Researcher: The target is a probable addiction module antidote protein from the Telluria group: MALKLSKWDSVEHLQTQQDIALYFDACLEEAGDDVAFITKALGNIARVHGMTELANDIGLGRESLYKALSAEGNPSFATILKVTRALGLQLHVSVAA

The starting design is a 63-residue minibinder: QSEANRTKLQRWFAMLLERQGIDASSESLRLMAKAERLGLEFYIDNRGGFWAADEESERLLAQ

Predicted structure:
């Protein structure tokens, strides 16, 4: 077989909850006003770090959680809070620059 | 400016794959977020090569 490509997913290499938090902060800094971008970013993190357990903890089916955290999803704020808490994250606010 | 950022990002990811991991420094994570924002997808080939493609063109961008 000639050349074969396998997708390399950088979020799979985030090793600690601190890495996850710093990455999510970087996404918010990059385009925090872009709902589709932020939703997808959180979904990518959730998918790699525990989608099945997250879905169980928040009372959603795994398929439903995948859809909610896609770029086309419109998750409730309650869903966002549950997902971030299950990932070990704590939300804080600061004054925008 | 964004084109220069894309070239630097491609080189950074090539160096990262050479080390086979993500360094969790602020700069690395910001570049990772920017790559996601630009719609860049990364691939490793069966010979250890690193490739980048954007969503629109699906063009492979070797280091």
């Amino acid at each position: 077989m000639a050349l074969k490509l396998s997708k390399w997913d950088s979020v799979e290499h985030l090793q600690t909850q601190q890495d996850i938090a710093l990455y999510f902060d970087a996404c918010l800094e990059e385009a925090g006003d872009d709902v589709a971008f932020i939703t997808k970013a959180l979904g990518n993190i959730a998918r790699v770090h525990g989608m099945t357990e997250l879905a169980n903890d928040i009372g959603l089916g795994r398929e439903s959680l995948y859809k909610a955290l896609s770029a086309e999803g419109n998750p409730s704020f309650a869903t966002i809070l549950k997902v971030t808490r299950a990932l070990g994250l704590q939300l804080h606010v600061s004054v925008a620059a | 400016q964004s084109e220069a950022n894309r070239t630097k990002l491609q080189r950074w990811f090539a160096m990262l794959l050479e080390r086979q991991g993500i360094d969790a420094s602020s700069e690395s994570l910001r570049l990772m977020a920017k790559a996601e924002r630009l719609g860049l997808e990364f691939y490793i080939d069966n010979r250890g090569g690193f490739w980048a493609a954007d969503e629109e063109s699906e063009r492979l961008l070797a280091q």

Where do they meet?

Modeller: Every structure and outcome here is predicted, and none is measured. The binder's first strand pairs with the target's backbone at Ser6 and Trp8. Its first helix also touches Trp8, while its second lies against a helical surface that includes target Tyr23, Glu30 and Phe37.

Researcher: I need a binder at least as good as the parent sequence, our best so far. Does L16A clear that bar?

Modeller: Yes, it is predicted to match it. Binder Leu16, in the first helix, only grazes target Trp8, so alanine seems to give up little. The parent sequence stays.

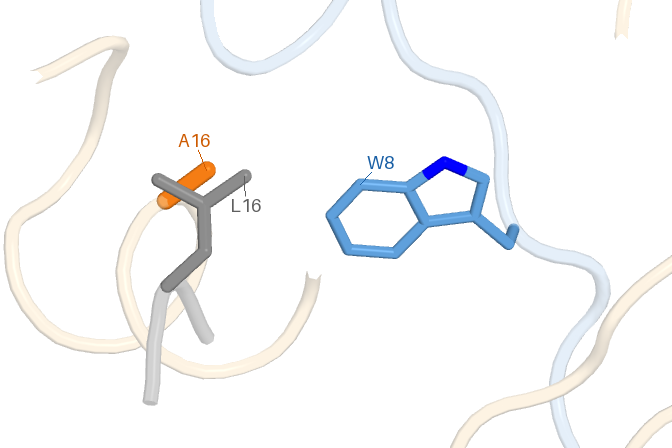
L16A near target Trp8, with the old binder laid onto the new pose, the old side chain gray, the new one orange and target residues blue. Here and below, any dashes link polar atoms that lie close in one sampled model; the text follows the consensus of the predictions, so the two can differ.

Researcher: Would you keep the F42I mutant or drop it?

Modeller: Drop it; predicted binding suffers. Binder Phe42, in the first strand, rests against target Trp8 and pairs with its backbone. The mutant has no reliable pose, so I can only infer that branched isoleucine replaces the flat ring poorly.

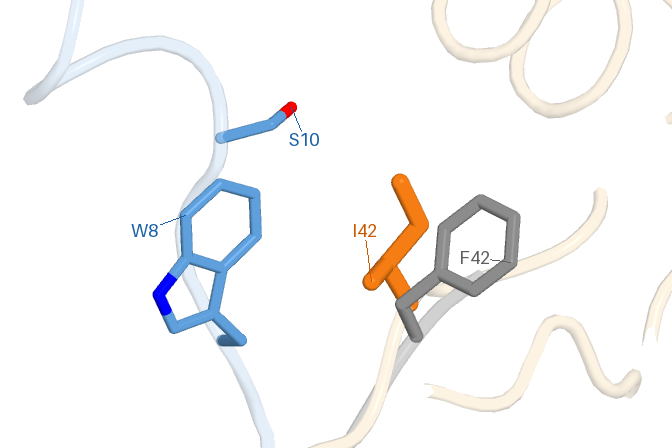
F42I with target Trp8 and Ser10.

Researcher: Would K34H compromise the binder's hold?

Modeller: Unlikely; the modelled hold stays about the same. Binder Lys34, in the second helix, forms a salt bridge with target Glu30. Histidine hydrogen-bonds there instead, apparently an adequate exchange. The swap is not carried forward.

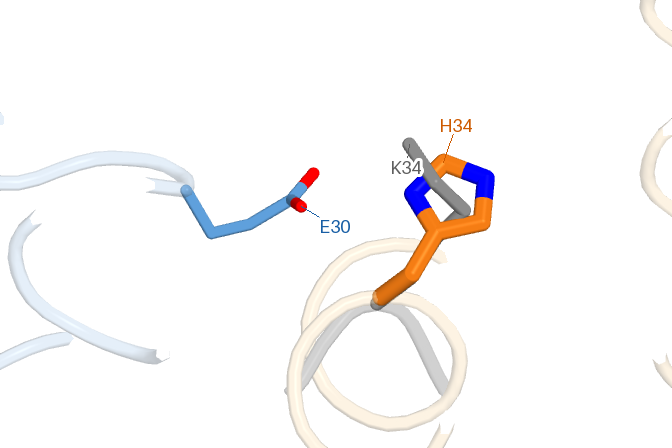
K34H with target Glu30.

Researcher: Any binding penalty from Y43F?

Modeller: None predicted, and no bonus either. Either ring on the binder's first strand lies against target Leu5, Ser6 and Lys7, suggesting the hydroxyl is dispensable. Tyrosine stays.

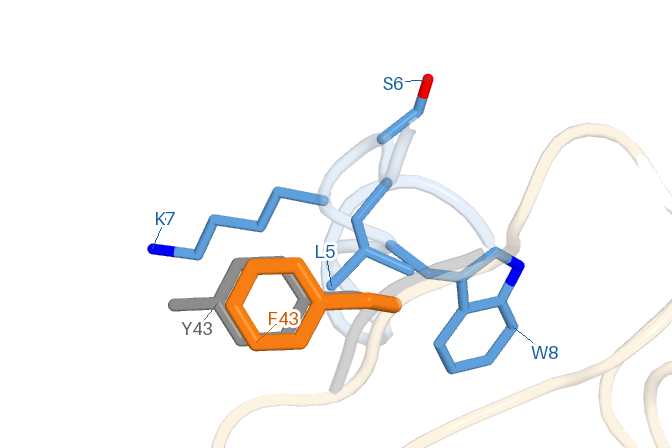
Y43F with target Leu5, Ser6, Lys7 and Trp8.

Researcher: Does M15F measure up to the parent sequence?

Modeller: Yes, it comes out about level in the prediction. Neither side chain at this first-helix position makes lasting contact with the target, and methionine remains.

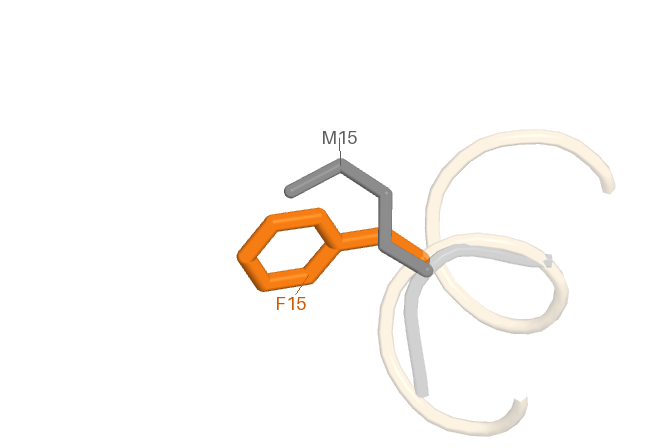
M15F, with no target residue close enough to draw.

Researcher: Keep or drop Q20E?

Modeller: Keep it; predicted binding improves greatly, making this the parent sequence. Binder Gln20, in the first helix, has no stable contact, and glutamate only brushes target His13. However, the pose shifts: binder Lys8 gains a salt bridge with target Asp25 and contacts with Ala26 and Glu29, while binder Arg30 loses its bridge to Glu29. The new seating may supply the gain, though the local contact doesn't explain the move.

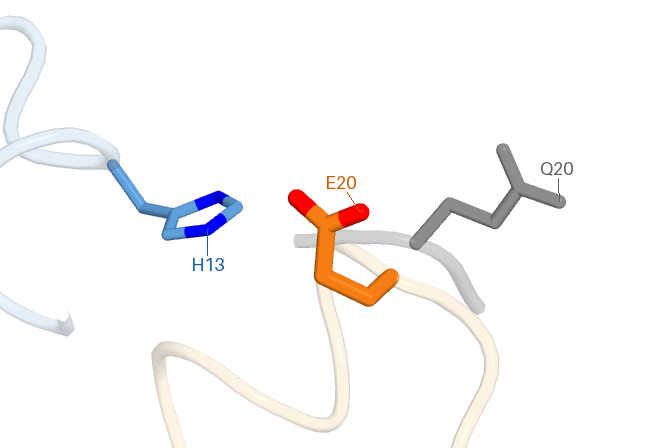
Q20E with target His13.

Researcher: Would L16A compromise the hold in this background?

Modeller: Yes, the predicted hold weakens, so leucine stays. Binder Leu16 now lies against target Trp8 and His13, whereas alanine reaches only Trp8. The pose shifts again, and binder Lys8 loses its new contacts. A previously dispensable leucine now seems to support the arrangement.

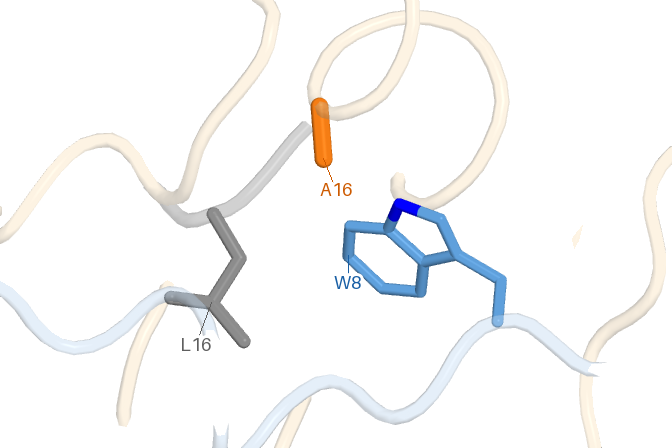
L16A near target Trp8, with the old binder laid onto the new pose.

Researcher: Any penalty from E20W?

Modeller: Yes, a large predicted penalty, so binder Glu20 stays. Its light touch on target His13 gives way to a mutant that cannot be placed with confidence. Added bulk or lost charge might unsettle the pose.

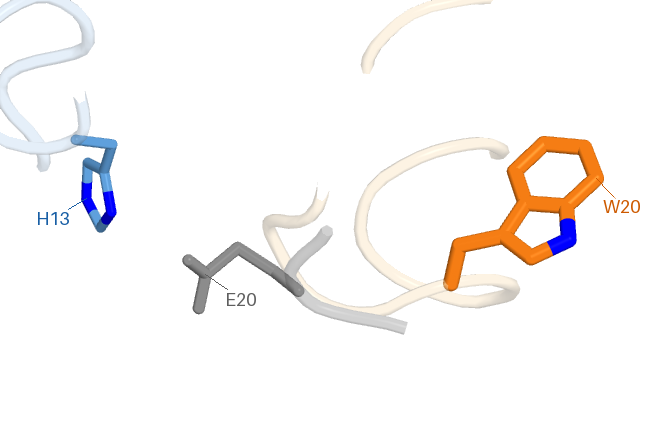
E20W near target His13, with the mutant laid onto the earlier design's pose.

Researcher: Is E36Y at least as good as the parent sequence?

Modeller: Yes, it is predicted to surpass it by far, and it becomes the parent sequence. Binder Glu36, in the second helix, hydrogen-bonds to target Tyr23 and touches Phe37. Tyrosine preserves both interactions, packs against target Ser10 and Tyr23, and hydrogen-bonds to Asn44. A ring with a polar tip plausibly suits this partly aromatic, partly polar patch.

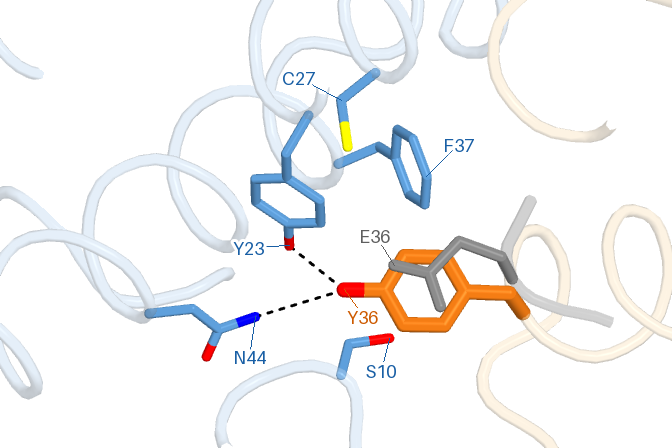
E36Y with target Ser10, Tyr23, Cys27, Phe37 and Asn44.

Researcher: Would you keep F13K?

Modeller: Drop it; computed binding suffers badly. Binder Phe13, in the first helix, sits against target Trp8, and the lysine mutant has no trustworthy pose. Putting a charge into hydrophobic packing is a likely cause.

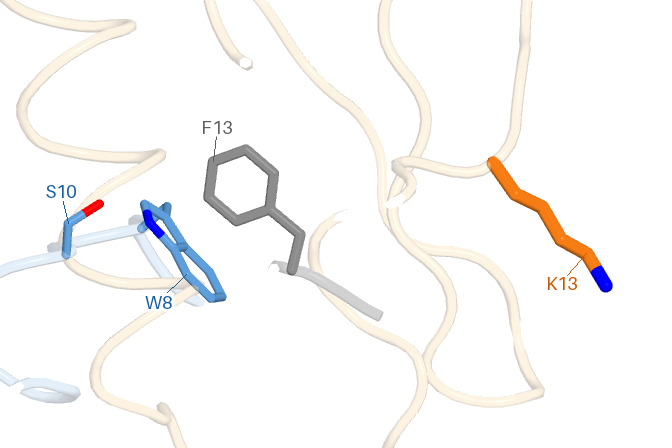
F13K near target Trp8 and Ser10, with the mutant laid onto the earlier design's pose.

Researcher: Is I44L likely to loosen the hold?

Modeller: No, the expected hold is about unchanged. This binder strand position pairs with target Ser6 through the backbone, which either residue can do. Leucine adds contact with target Trp8, but binder Leu17 loses its own. Isoleucine stays.

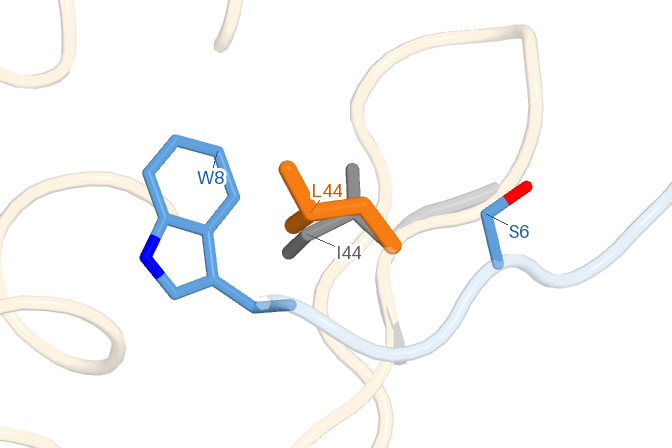
I44L with target Ser6 and Trp8.

Researcher: Does Y36S carry a penalty?

Modeller: Yes, a heavy one in the prediction, so binder Tyr36 stays. Serine only skims target Tyr23 and Phe37, and the hydrogen bonds to Tyr23 and Asn44 disappear. A hydroxyl apparently needs the ring's reach and packing surface here.

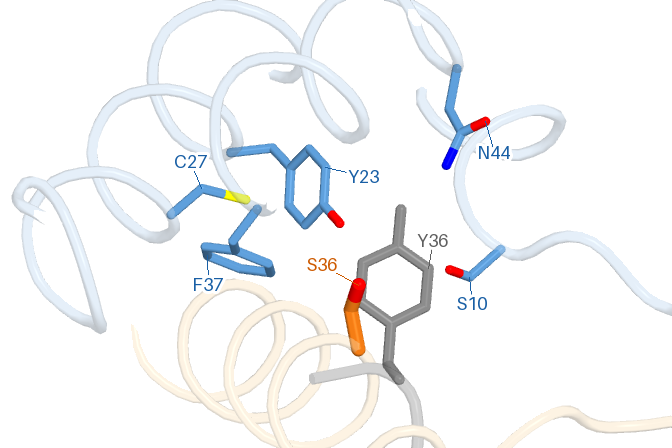
Y36S with target Ser10, Tyr23, Cys27, Phe37 and Asn44.

Researcher: Does R47W clear the bar set by the parent sequence?

Modeller: No, it is predicted to fall far short, and arginine stays. Binder Arg47, in the loop after the first strand, leans on target Leu3, while tryptophan finds no lasting partner. Binder Trp12 also loses contact with target His13 and the Asp19 backbone, so the disturbance may spread beyond the loop.

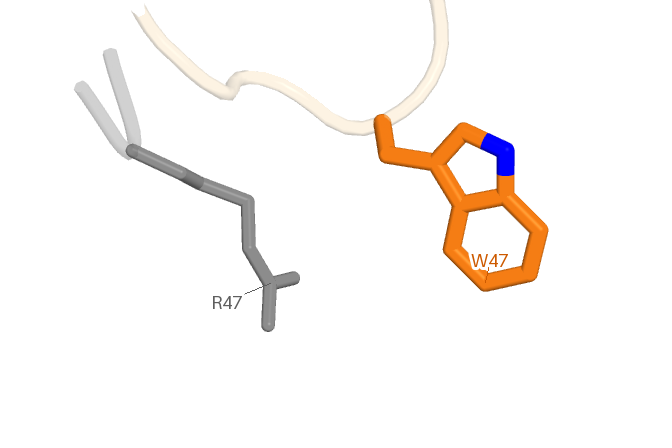
R47W, with the old binder laid onto the new pose and no target residue close enough to draw.

Researcher: Keep or drop W12L?

Modeller: Either way; predicted binding hardly shifts, and the parent sequence stands. Binder Trp12, in the first helix, touches target Ser10, His13, Leu14, Leu22 and Tyr23 and hydrogen-bonds to the Asp19 backbone. Leucine retains only Tyr23. New packing elsewhere, including binder Leu16 against target Leu14, may compensate, but the contacts don't fully explain the tolerance.

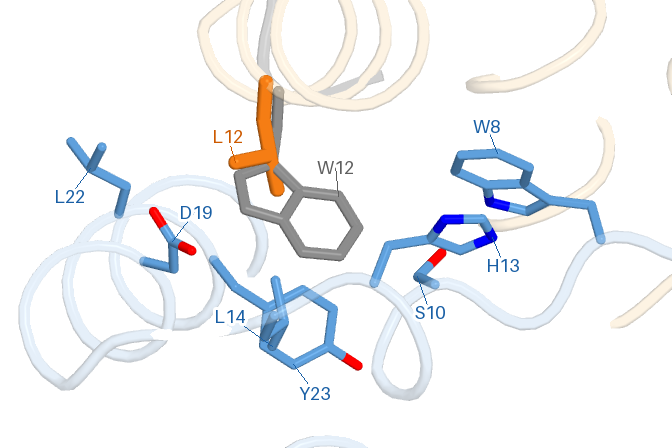
W12L with target Trp8, Ser10, His13, Leu14, Asp19, Leu22 and Tyr23.

Researcher: Would M32L compromise the hold?

Modeller: Yes, the modelled hold weakens, so methionine stays. Binder Met32 reaches target Trp8 from the second helix. Leucine doesn't, and binder Leu17 loses that contact too. Methionine's longer, flexible chain probably fits where a branched one cannot.

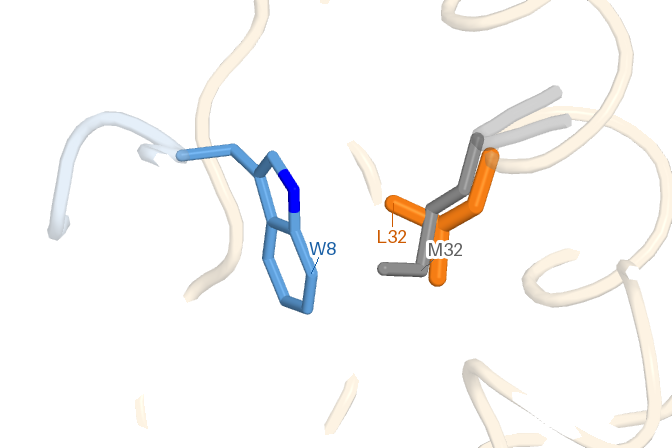
M32L with target Trp8.

Researcher: Any binding cost to R37E?

Modeller: Yes, a cost is predicted, so arginine remains. Binder Arg37, in the second helix, forms a salt bridge with target Asp34 and hydrogen-bonds to the backbone of Glu30 and Ala31. Glutamate retains some packing but loses those bonds and sits close to target Glu30, where like charges probably repel.

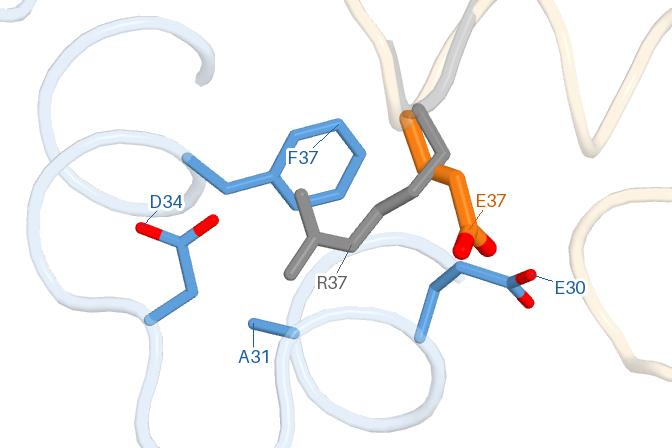
R37E with target Glu30, Ala31, Asp34 and Phe37.

Researcher: Is E3A at least the equal of the parent sequence?

Modeller: Yes, it is a predicted match, though not adopted. Neither residue in this loop near the binder's amino terminus engages the target steadily.

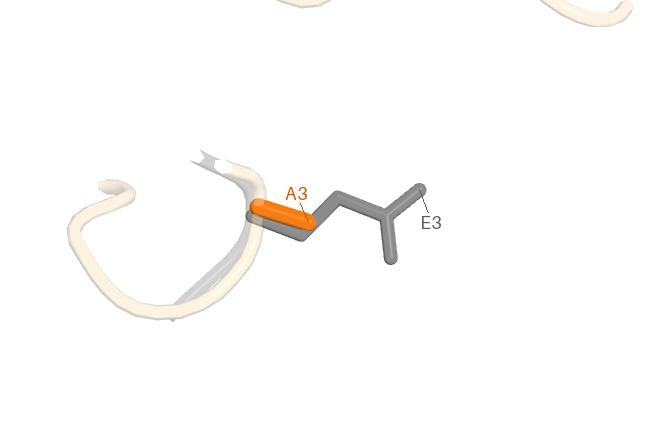
E3A, with no target residue close enough to draw.

Researcher: Would you keep or drop Y43Q?

Modeller: Drop it; predicted binding suffers. Glutamine on the binder's strand still touches target Leu5, Ser6 and Lys7, although binder Trp12 loses target Ser10 and His13. Since phenylalanine is tolerated in the starting design, a broad aromatic face may be what matters.

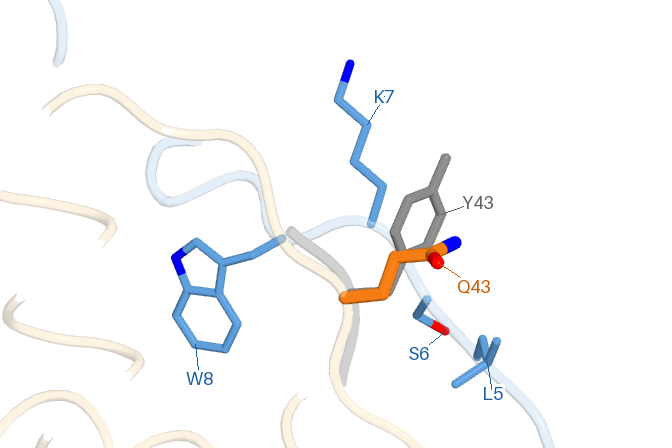
Y43Q with target Leu5, Ser6, Lys7 and Trp8.

Researcher: Which design is best overall?

Modeller: Q20E+E36Y, which has a confidently modelled interface and is predicted to bind far better than the start: QSEANRTKLQRWFAMLLEREGIDASSESLRLMAKAYRLGLEFYIDNRGGFWAADEESERLLAQ

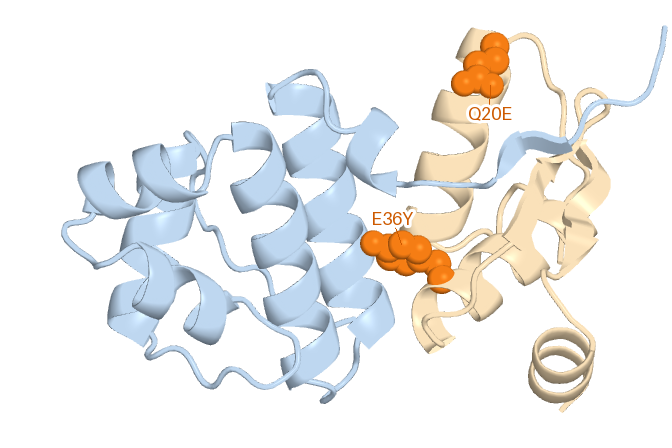
The whole final complex, with the target pale blue, the binder pale orange and the Q20E+E36Y side chains as orange spheres.

Researcher: What does this target want from a binder?

Modeller: The predictions favor a strand paired with the target's amino-terminal backbone, with an aromatic ring at binder position 43 and either isoleucine or leucine at 44. They favor hydrophobic cover for target Trp8 from binder Phe13, Leu16, Met32 and Phe42. Binder Tyr36 suits the patch around target Tyr23, Phe37 and Asn44, and binder Arg37 suits the acidic surface beside it. Binder Glu20 and Arg47 are also preferred, possibly for their effect on the pose, while positions 3, 12, 15 and 34 tolerate the swaps tried.

They argue against charging, shortening or branching the side chains around target Trp8. On the binder, they also disfavor losing the ring at 36 or 43, an acid at 37, and tryptophan at 20 or 47.